Side-chain requirements of a nanobody directed at UPF0102 protein C809_02548

The site on the bacterial UPF0102 protein C809_02548 poses a problem of mixed chemistry. An arginine-rich loop lies beside a helix bearing tyrosine, methionines and charged residues, so a binder must cover nonpolar surface without leaving buried charges unpaired. All structures and binding effects described here are computed, and none has been tested experimentally.

Target sequence: MNTRKKGMEYERAAAGYLQRCGVRILEYNYRNRRGEIDLIGKDGEYTVFFEVKYRKDDKKGSPAQAVHFTKQKTICKVADYYRMMHGMGEFAAVRYDVVAIEGENITWYKNAFVHIYT

Starting nanobody sequence: EVQLVESGGGLVQPGRSLTLSCAASGFISDDDAMGWYRQAPGKQRELVAAILLDDTGYADSVKGRFTISRDNAKNSIYLQMNSLRPEDTALYYCARGERRSGYGYYDYWGQGTQVTVSS

Predicted complex (target, then binder):
């Protein structure tokens, strides 16, 4: 049986959850030649770059451990391009979050990692 | 040292077109963001159009009327402005952001060229 484990299904579930929590979704699957970001949204004054992860039920550790350092660097590169293309200033409030999905459980980790320069 | 020099501004009637040019004195990389900002009297400076790699972006107020383009051979960017309206009246700035040193913002600016749309 083919399951609906497609990344788009998980991203839409995460977006629905975030919207119910008051986030305004700005972009789905924002990408360029350097990589992609699953969701971009506004949470209060923050522009938030979301990574959506489907997690196995036996995983533990911090939200940062759910996203490998290499992926964090890629997300930060793409976020820089987004900020420049949208004229965001040097002091614009930005944040990197993870939305983890385990079965039907959705957990939102705010400030899952900090911006990586380089 | 990168210098940005804008040209092509002027006084035009509503509904007419103008092309702005911005020449850079130094090499422009594909990883550099280039953009056009504008500032009307008493208003904050706003991004009008940007180009980075193969992507372009526009403020909602100018979508479908303005087109940004890049000519790497001439180290230049352009802003084609069609169907001009009085609310487009502003000082237009060319801006550059180096990805390596900029951390996601624009840090080089030109002097600006005035566009006045008056009936």
């Amino acid at each position: 049986m083919n399951t609906r484990k497609k990344g788009m299904e998980y991203e839409r579930a995460a977006a629905g959850y975030l919207q119910r929590c008051g986030v305004r979704i700005l972009e789905y699957n924002y990408r360029n030649r350097r990589g992609e970001i699953d969701l971009i949204g506004k949470d209060g004054e923050y522009t938030v770059f979301f990574e959506v992860k489907y997690r196995k039920d036996d995983k533990k550790g911090s939200p940062a451990q759910a996203v490998h350092f290499t992926k964090q660097k890629t997300i930060c590169k793409v976020a820089d391009y987004y900020r420049m293309m949208h004229g965001m200033g040097e002091f614009a409030a930005v944040r990197y979050d993870v939305v983890a999905i385990e079965g039907e459980n959705i957990t939102w980790y705010k400030n899952a990692f900090v911006h990586i320069y380089t | 040292e990168v210098q940005l020099v804008e040209s092509g501004g002027g006084l035009v009637q509503p509904g007419r077109s103008l092309t702005l040019s911005c020449a850079a004195s130094g090499f422009i990389s594909d990883d550099d963001a280039m953009g056009w900002y504008r500032q009307a009297p008493g208003k904050q400076r706003e991004l009008v159009a940007a180009i980075l790699l193969d992507d372009t972006g526009y403020a909602d107020s100018v979508k479908g009327r303005f087109t940004i383009s890049r000519d790497n051979a001439k180290n230049s960017i352009y802003l084609q402005m069609n169907s001009l309206r009085p609310e487009d009246t502003a000082l237009y700035y060319c801006a550059r952001g180096e990805r390596r040193s900029g951390y996601g913002y624009y840090d080089y600016w030109g002097q600006g060229t005035q566009v006045t749309v008056s009936s």

Each mutant is made from, and compared with, the parent sequence, meaning the best design so far. Substitutions are always in the nanobody, whose binding loops are CDR1, CDR2 and CDR3.

1. D31N replaces a CDR1 aspartate that forms a salt bridge with target R34 and hydrogen-bonds to Y81, while Y106D replaces a CDR3 tyrosine lying against target M84 and bonded to its backbone. The predicted effect is strongly unfavorable for binding. No reliable pose emerges, and either the lost charge or the lost ring could be responsible.

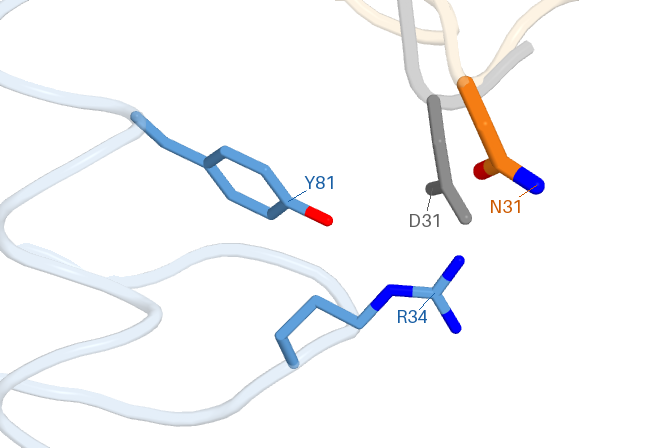
D31N overlaid on the parent pose near target R34 and Y81, with the old side chain gray, the new one orange and target residues blue. Throughout, dashed lines are the polar contacts of just the one model drawn; the text goes by what most predictions agree on, which may be fewer bonds.

2. D55L in CDR2 and G104Y in CDR3 alter residues that graze target R31, N32 and M85, and target D80, R83, M84 and M88, respectively. On evaluation, the pair is predicted to hurt binding. Its contacts are uncertain, although a ring may fit poorly where glycine sat.

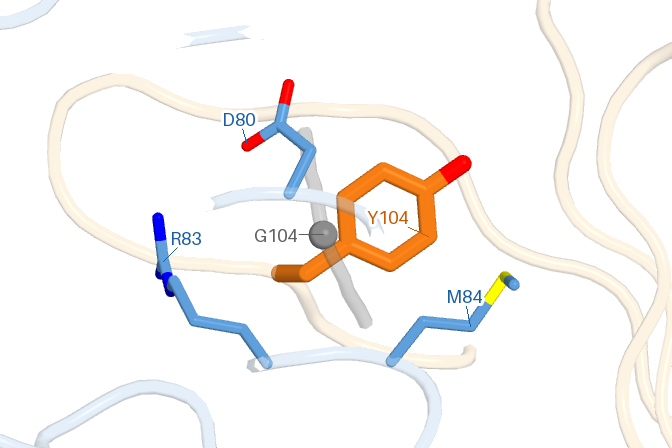
G104Y beside target D80, R83 and M84.

3. L53D, D55E, R99H and Y106T span CDR2 and CDR3. Nanobody L53 rests on target N32, R33 and Y81, while nanobody R99 lies along target K77, D80 and Y81, pairing with the aspartate. Predicted engagement of the target wanes sharply. Without a dependable pose, the loss cannot be assigned to any one substitution.

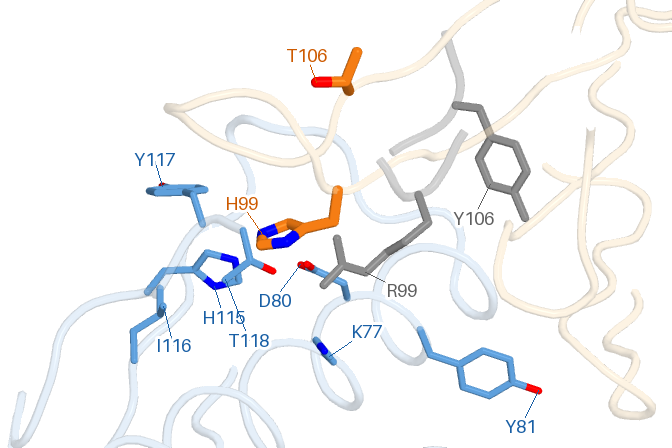
R99H and Y106T with target K77, D80, Y81 and H115 to T118.

4. L53F enlarges that same leucine, and E98D shortens a CDR3 glutamate that brushes target M84. The computed effect is unfavorable for binding. The mutant's placement is uncertain, and the contacts do not explain the decline.

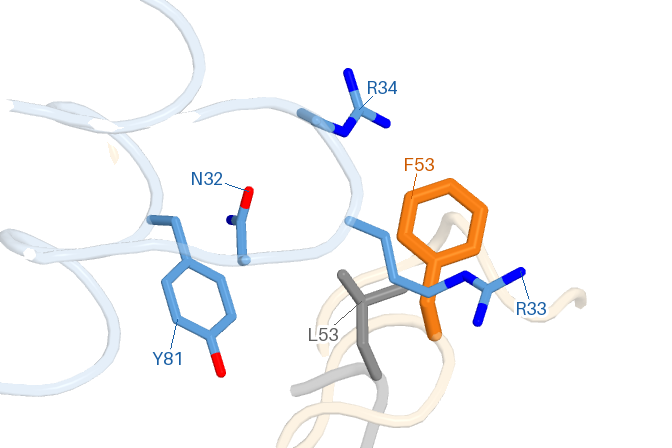
L53F beside target N32, R33, R34 and Y81.

5. D30G and D31P remove adjacent CDR1 carboxylates, the first skimming target R33 and the second paired with target R34. Together they are predicted to hurt binding severely. No clear pose results, perhaps because the loop loses its attraction to the arginines or changes shape.

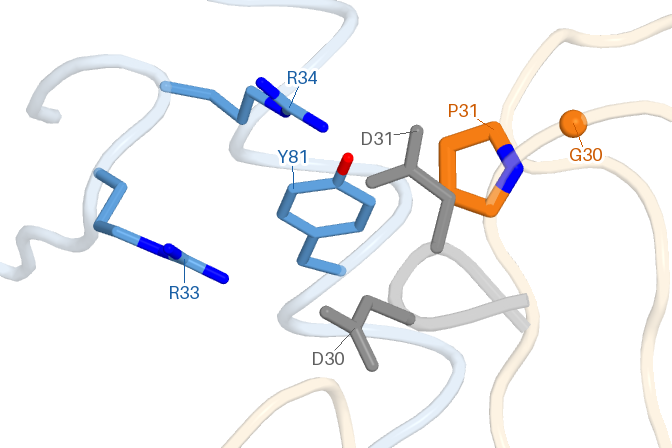
D31P and D30G overlaid on the parent pose near target R33, R34 and Y81.

6. D31Y and Y106N change the partners of target R34 and M84, respectively. Modelled engagement falls steeply, leaving no trustworthy complex. Tyrosine cannot supply the aspartate's charge, and asparagine probably covers methionine less well than a ring does.

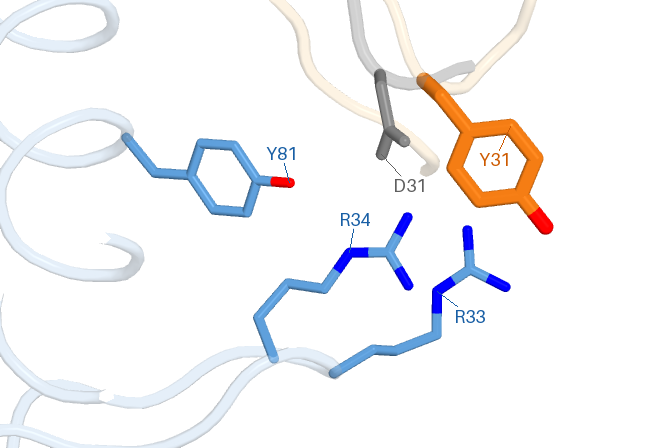
D31Y overlaid on the parent pose near target R33, R34 and Y81.

7. D54E lengthens a CDR2 residue grazing target R33, while Y103D, G104A and Y106K rewrite the CDR3 stretch that hydrogen-bonds to target R83 and M84. The expected effect is strongly unfavorable for binding. New contacts are unresolved, but exchanging aromatic rings for charges may be costly beside the helix.

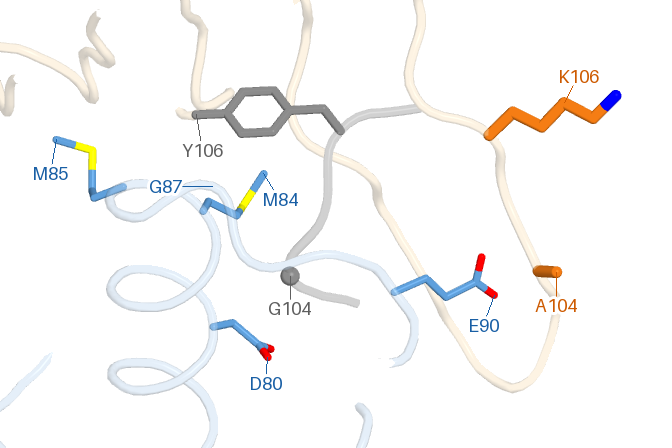
Y106K and G104A overlaid on the parent pose near target D80, M84, M85, G87 and E90.

8. D55E extends the aspartate near target R31, N32 and M85, and G97V adds a branched side chain where CDR3 just reaches target M84. The pair is computed to hurt binding badly. No reliable pose is obtained, and valine may crowd or distort the base of the loop.

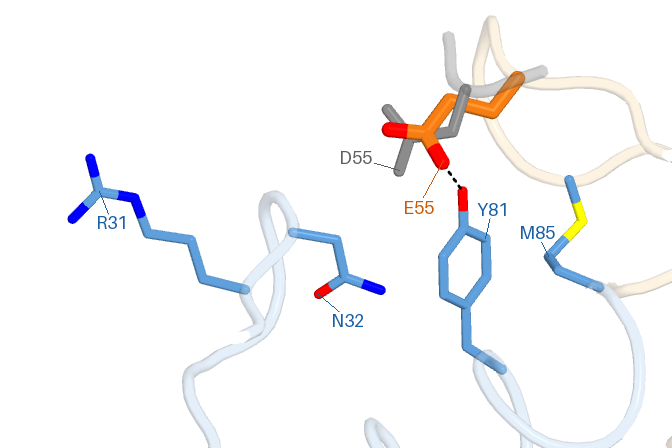
D55E with target R31, N32, Y81 and M85.

9. D31E lengthens the partner of target R34, while G97A, G104R and Y106W enlarge residues around target M84. Engagement is predicted to wane, and the pose is uncertain. Keeping an acid at nanobody position 31 and a ring at 106 may explain why the decline is milder than in mutants 1 and 6.

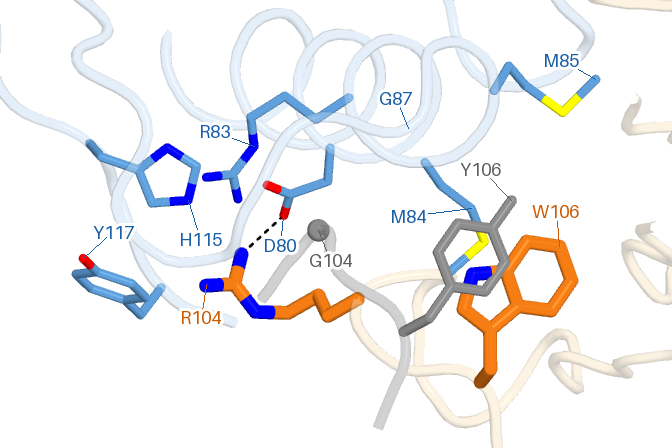
G104R and Y106W with target D80, R83, M84, M85, G87, H115 and Y117.

10. D55Y and G57Y place rings where CDR2 lightly meets target M85, while G104R and Y105K replace residues grazing target R83 and resting on target E90, respectively. The modelled effect is strongly unfavorable for binding. No pose is well defined, and added bulk or positive charge near this basic surface could be the cause.

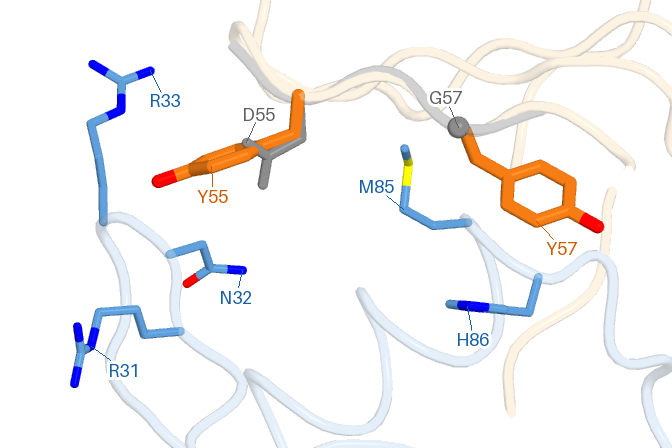
D55Y and G57Y overlaid on the parent pose near target R31, N32, R33, M85 and H86.

11. D31I and L53F change the residues that together meet target N32, R33, R34 and Y81. The combination is expected to hurt binding severely and yields no dependable pose. Because mutant 4 also carries L53F and suffers less, loss of the salt bridge from nanobody D31 plausibly contributes.

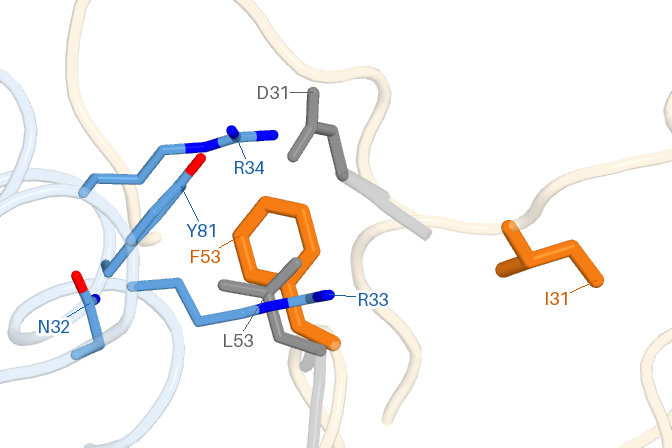
L53F and D31I overlaid on the parent pose near target N32, R33, R34 and Y81.

12. R99W replaces the arginine paired with target D80, and Y105M replaces the tyrosine against target E90. Predicted engagement intensifies greatly, and this mutant becomes the parent sequence. Nanobody W99 lies against target R34, K77, D80, Y81 and M84 and hydrogen-bonds with K77, while M105 still meets target E90. Nanobody D55 takes over from D31 in bonding to target Y81, nanobody L52 leaves target M85, and nanobody R100 gains a backbone hydrogen bond to target K77. Broad packing by the indole probably outweighs the lost salt bridge, although neither substitution is tested alone.

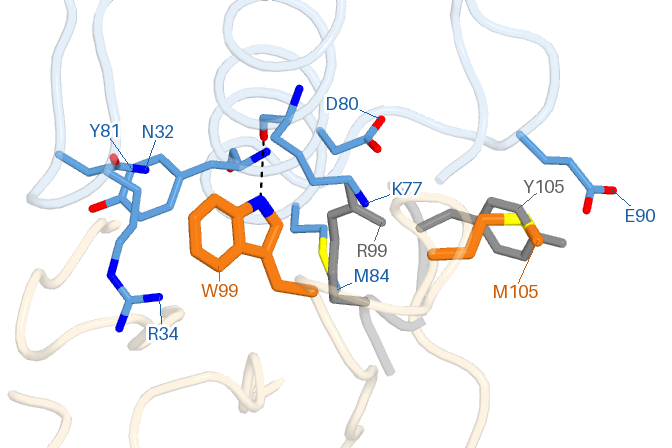
R99W and Y105M with target N32, R34, K77, D80, Y81, M84 and E90.

13. L53D, G97V, W99H and Y106D alter the leucine on target N32 and Y81, the new tryptophan, and the glycine and tyrosine by target M84. The predicted effect is strongly unfavorable for binding. The complex is unresolved, but reduced nonpolar coverage of the helix is a likely contributor.

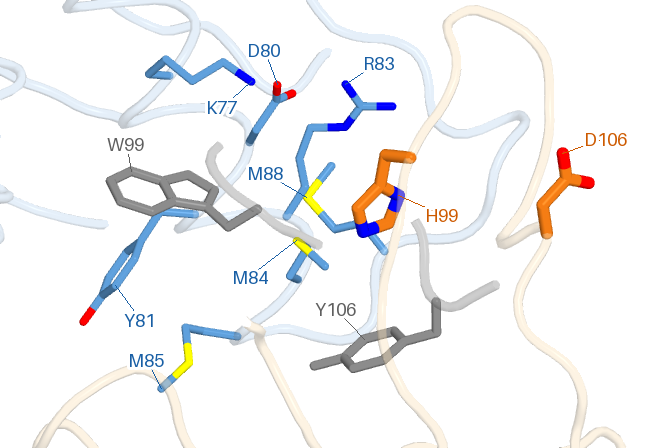
W99H and Y106D overlaid on the parent pose near target K77, D80, Y81, R83, M84, M85 and M88.

14. A50E and W99D put carboxylates where a CDR2 alanine meets target M85 and the tryptophan covers the helix. They are computed to hurt binding greatly. No credible pose remains, possibly because charge is buried against methionine or repelled by target D80.

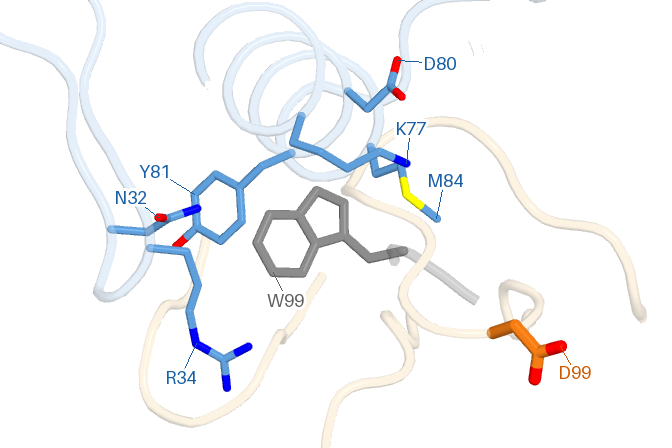
W99D overlaid on the parent pose near target N32, R34, K77, D80, Y81 and M84.

15. D55E lengthens the aspartate now bonded to target Y81, and W99L shrinks the residue reaching from target R34 to M84. Modelled engagement wanes. Nanobody E55 preserves the contacts with target Y81, but L99 reaches only target D80 and Y81, and nanobody R100 loses its bond to target K77. The smaller packing surface is the likelier cause.

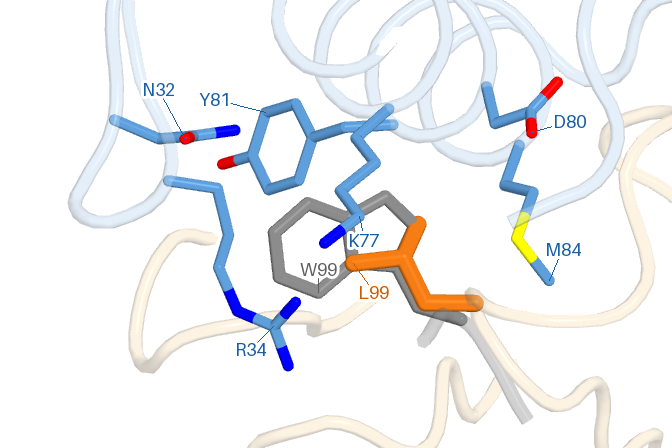
W99L with target N32, R34, K77, D80, Y81 and M84.

16. G97V changes the glycine bordering target M84, and W99H gives the helix-covering position a smaller, more polar ring. The expected effect is strongly unfavorable for binding, with no reliable pose. Loop strain and lost packing are both plausible, as every mutant carrying either valine 97 or histidine 99 fares badly.

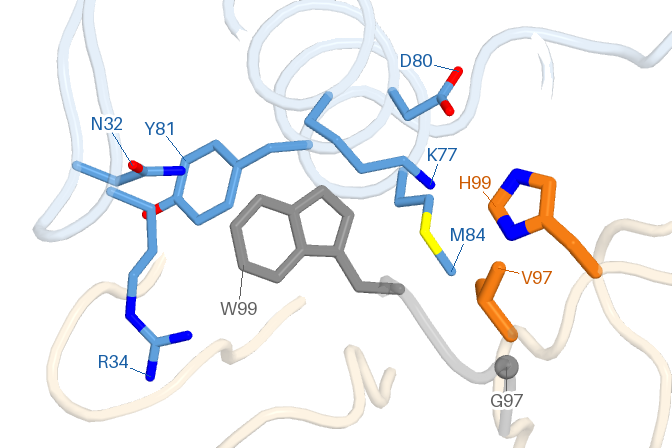
W99H and G97V overlaid on the parent pose near target N32, R34, K77, D80, Y81 and M84.

17. L53W, E98D, W99L and M105Y replace, respectively, the leucine on target N32 and Y81, a glutamate without persistent contact, the tryptophan on the helix and the methionine on target E90. The set is predicted to help binding and becomes the parent sequence. Nanobody W53 spans target N32, R33, R34 and Y81, Y105 meets target E90, and nanobody Y103 regains a backbone hydrogen bond to target R83. Position 99 loses the same contacts as in mutant 15, so the other substitutions presumably compensate, perhaps through wider coverage of the arginine loop.

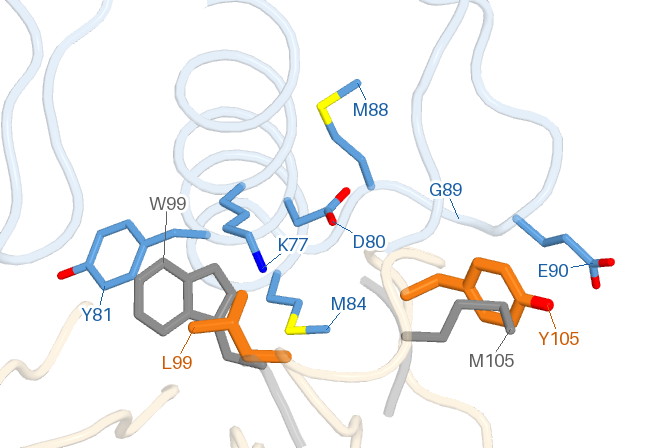
W99L and M105Y with target K77, D80, Y81, M84, M88, G89 and E90.

18. W53D replaces the tryptophan on the arginine loop, and Y103K replaces a tyrosine resting on target Y117 and bonded to R83. Computed engagement intensifies, and both substitutions are retained. Nanobody D53 forms a salt bridge with target R34 and a hydrogen bond to Y81, while K103 keeps the backbone bond to target R83. Nanobody D30 and L52 gain backbone hydrogen bonds to target R34 and Y81, respectively. Charge pairing probably contributes, which suggests that the losses in mutants 3 and 13, which also carry D53, arise from their other residues.

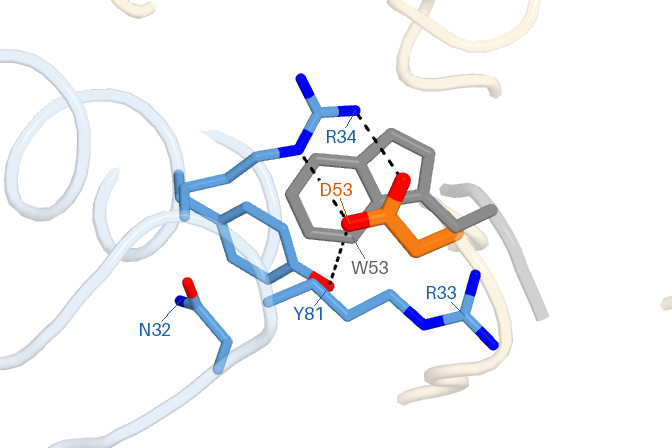
W53D beside target N32, R33, R34 and Y81.

Mutant 18 ranks highest and is predicted to bind far better than the start, from which it differs by L53D, E98D, R99L and Y103K.

Final nanobody sequence: EVQLVESGGGLVQPGRSLTLSCAASGFISDDDAMGWYRQAPGKQRELVAAILDDDTGYADSVKGRFTISRDNAKNSIYLQMNSLRPEDTALYYCARGDLRSGKGYYDYWGQGTQVTVSS

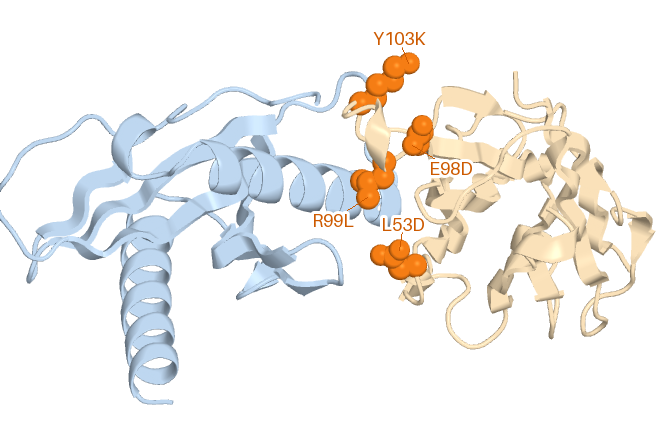
The final complex, with the target pale blue, the nanobody pale orange and side chains that differ from the start as orange spheres.

The predictions favor a binder that presents acids to the target's arginine loop and nonpolar surface to its helix. In the confidently modelled final complex, nanobody D31 and D53 pair with target R34, nanobody D54 pairs with target R33, and nanobody L52, D53 and D55 hydrogen-bond to target Y81. Position 53 also accommodates tryptophan.

Along the helix, nanobody position 99 favors a hydrophobic side chain. Leucine serves in the best design, although tryptophan appears preferable in the closest comparison. Nanobody A33 and Y106 cover target M84, nanobody A50 meets target M85, framework L47 rests on target H86 and G87, and nanobody Y105 reaches target G89 and E90. Position 103 bonds through the backbone and accepts tyrosine or lysine.

The predictions disfavor mutants that remove the acid at nanobody position 31 or the ring at 106, enlarge the glycines at 97 or 104, place an acid at 50, or put aspartate or histidine at 99. Because every mutant combines substitutions, each of these preferences remains an inference.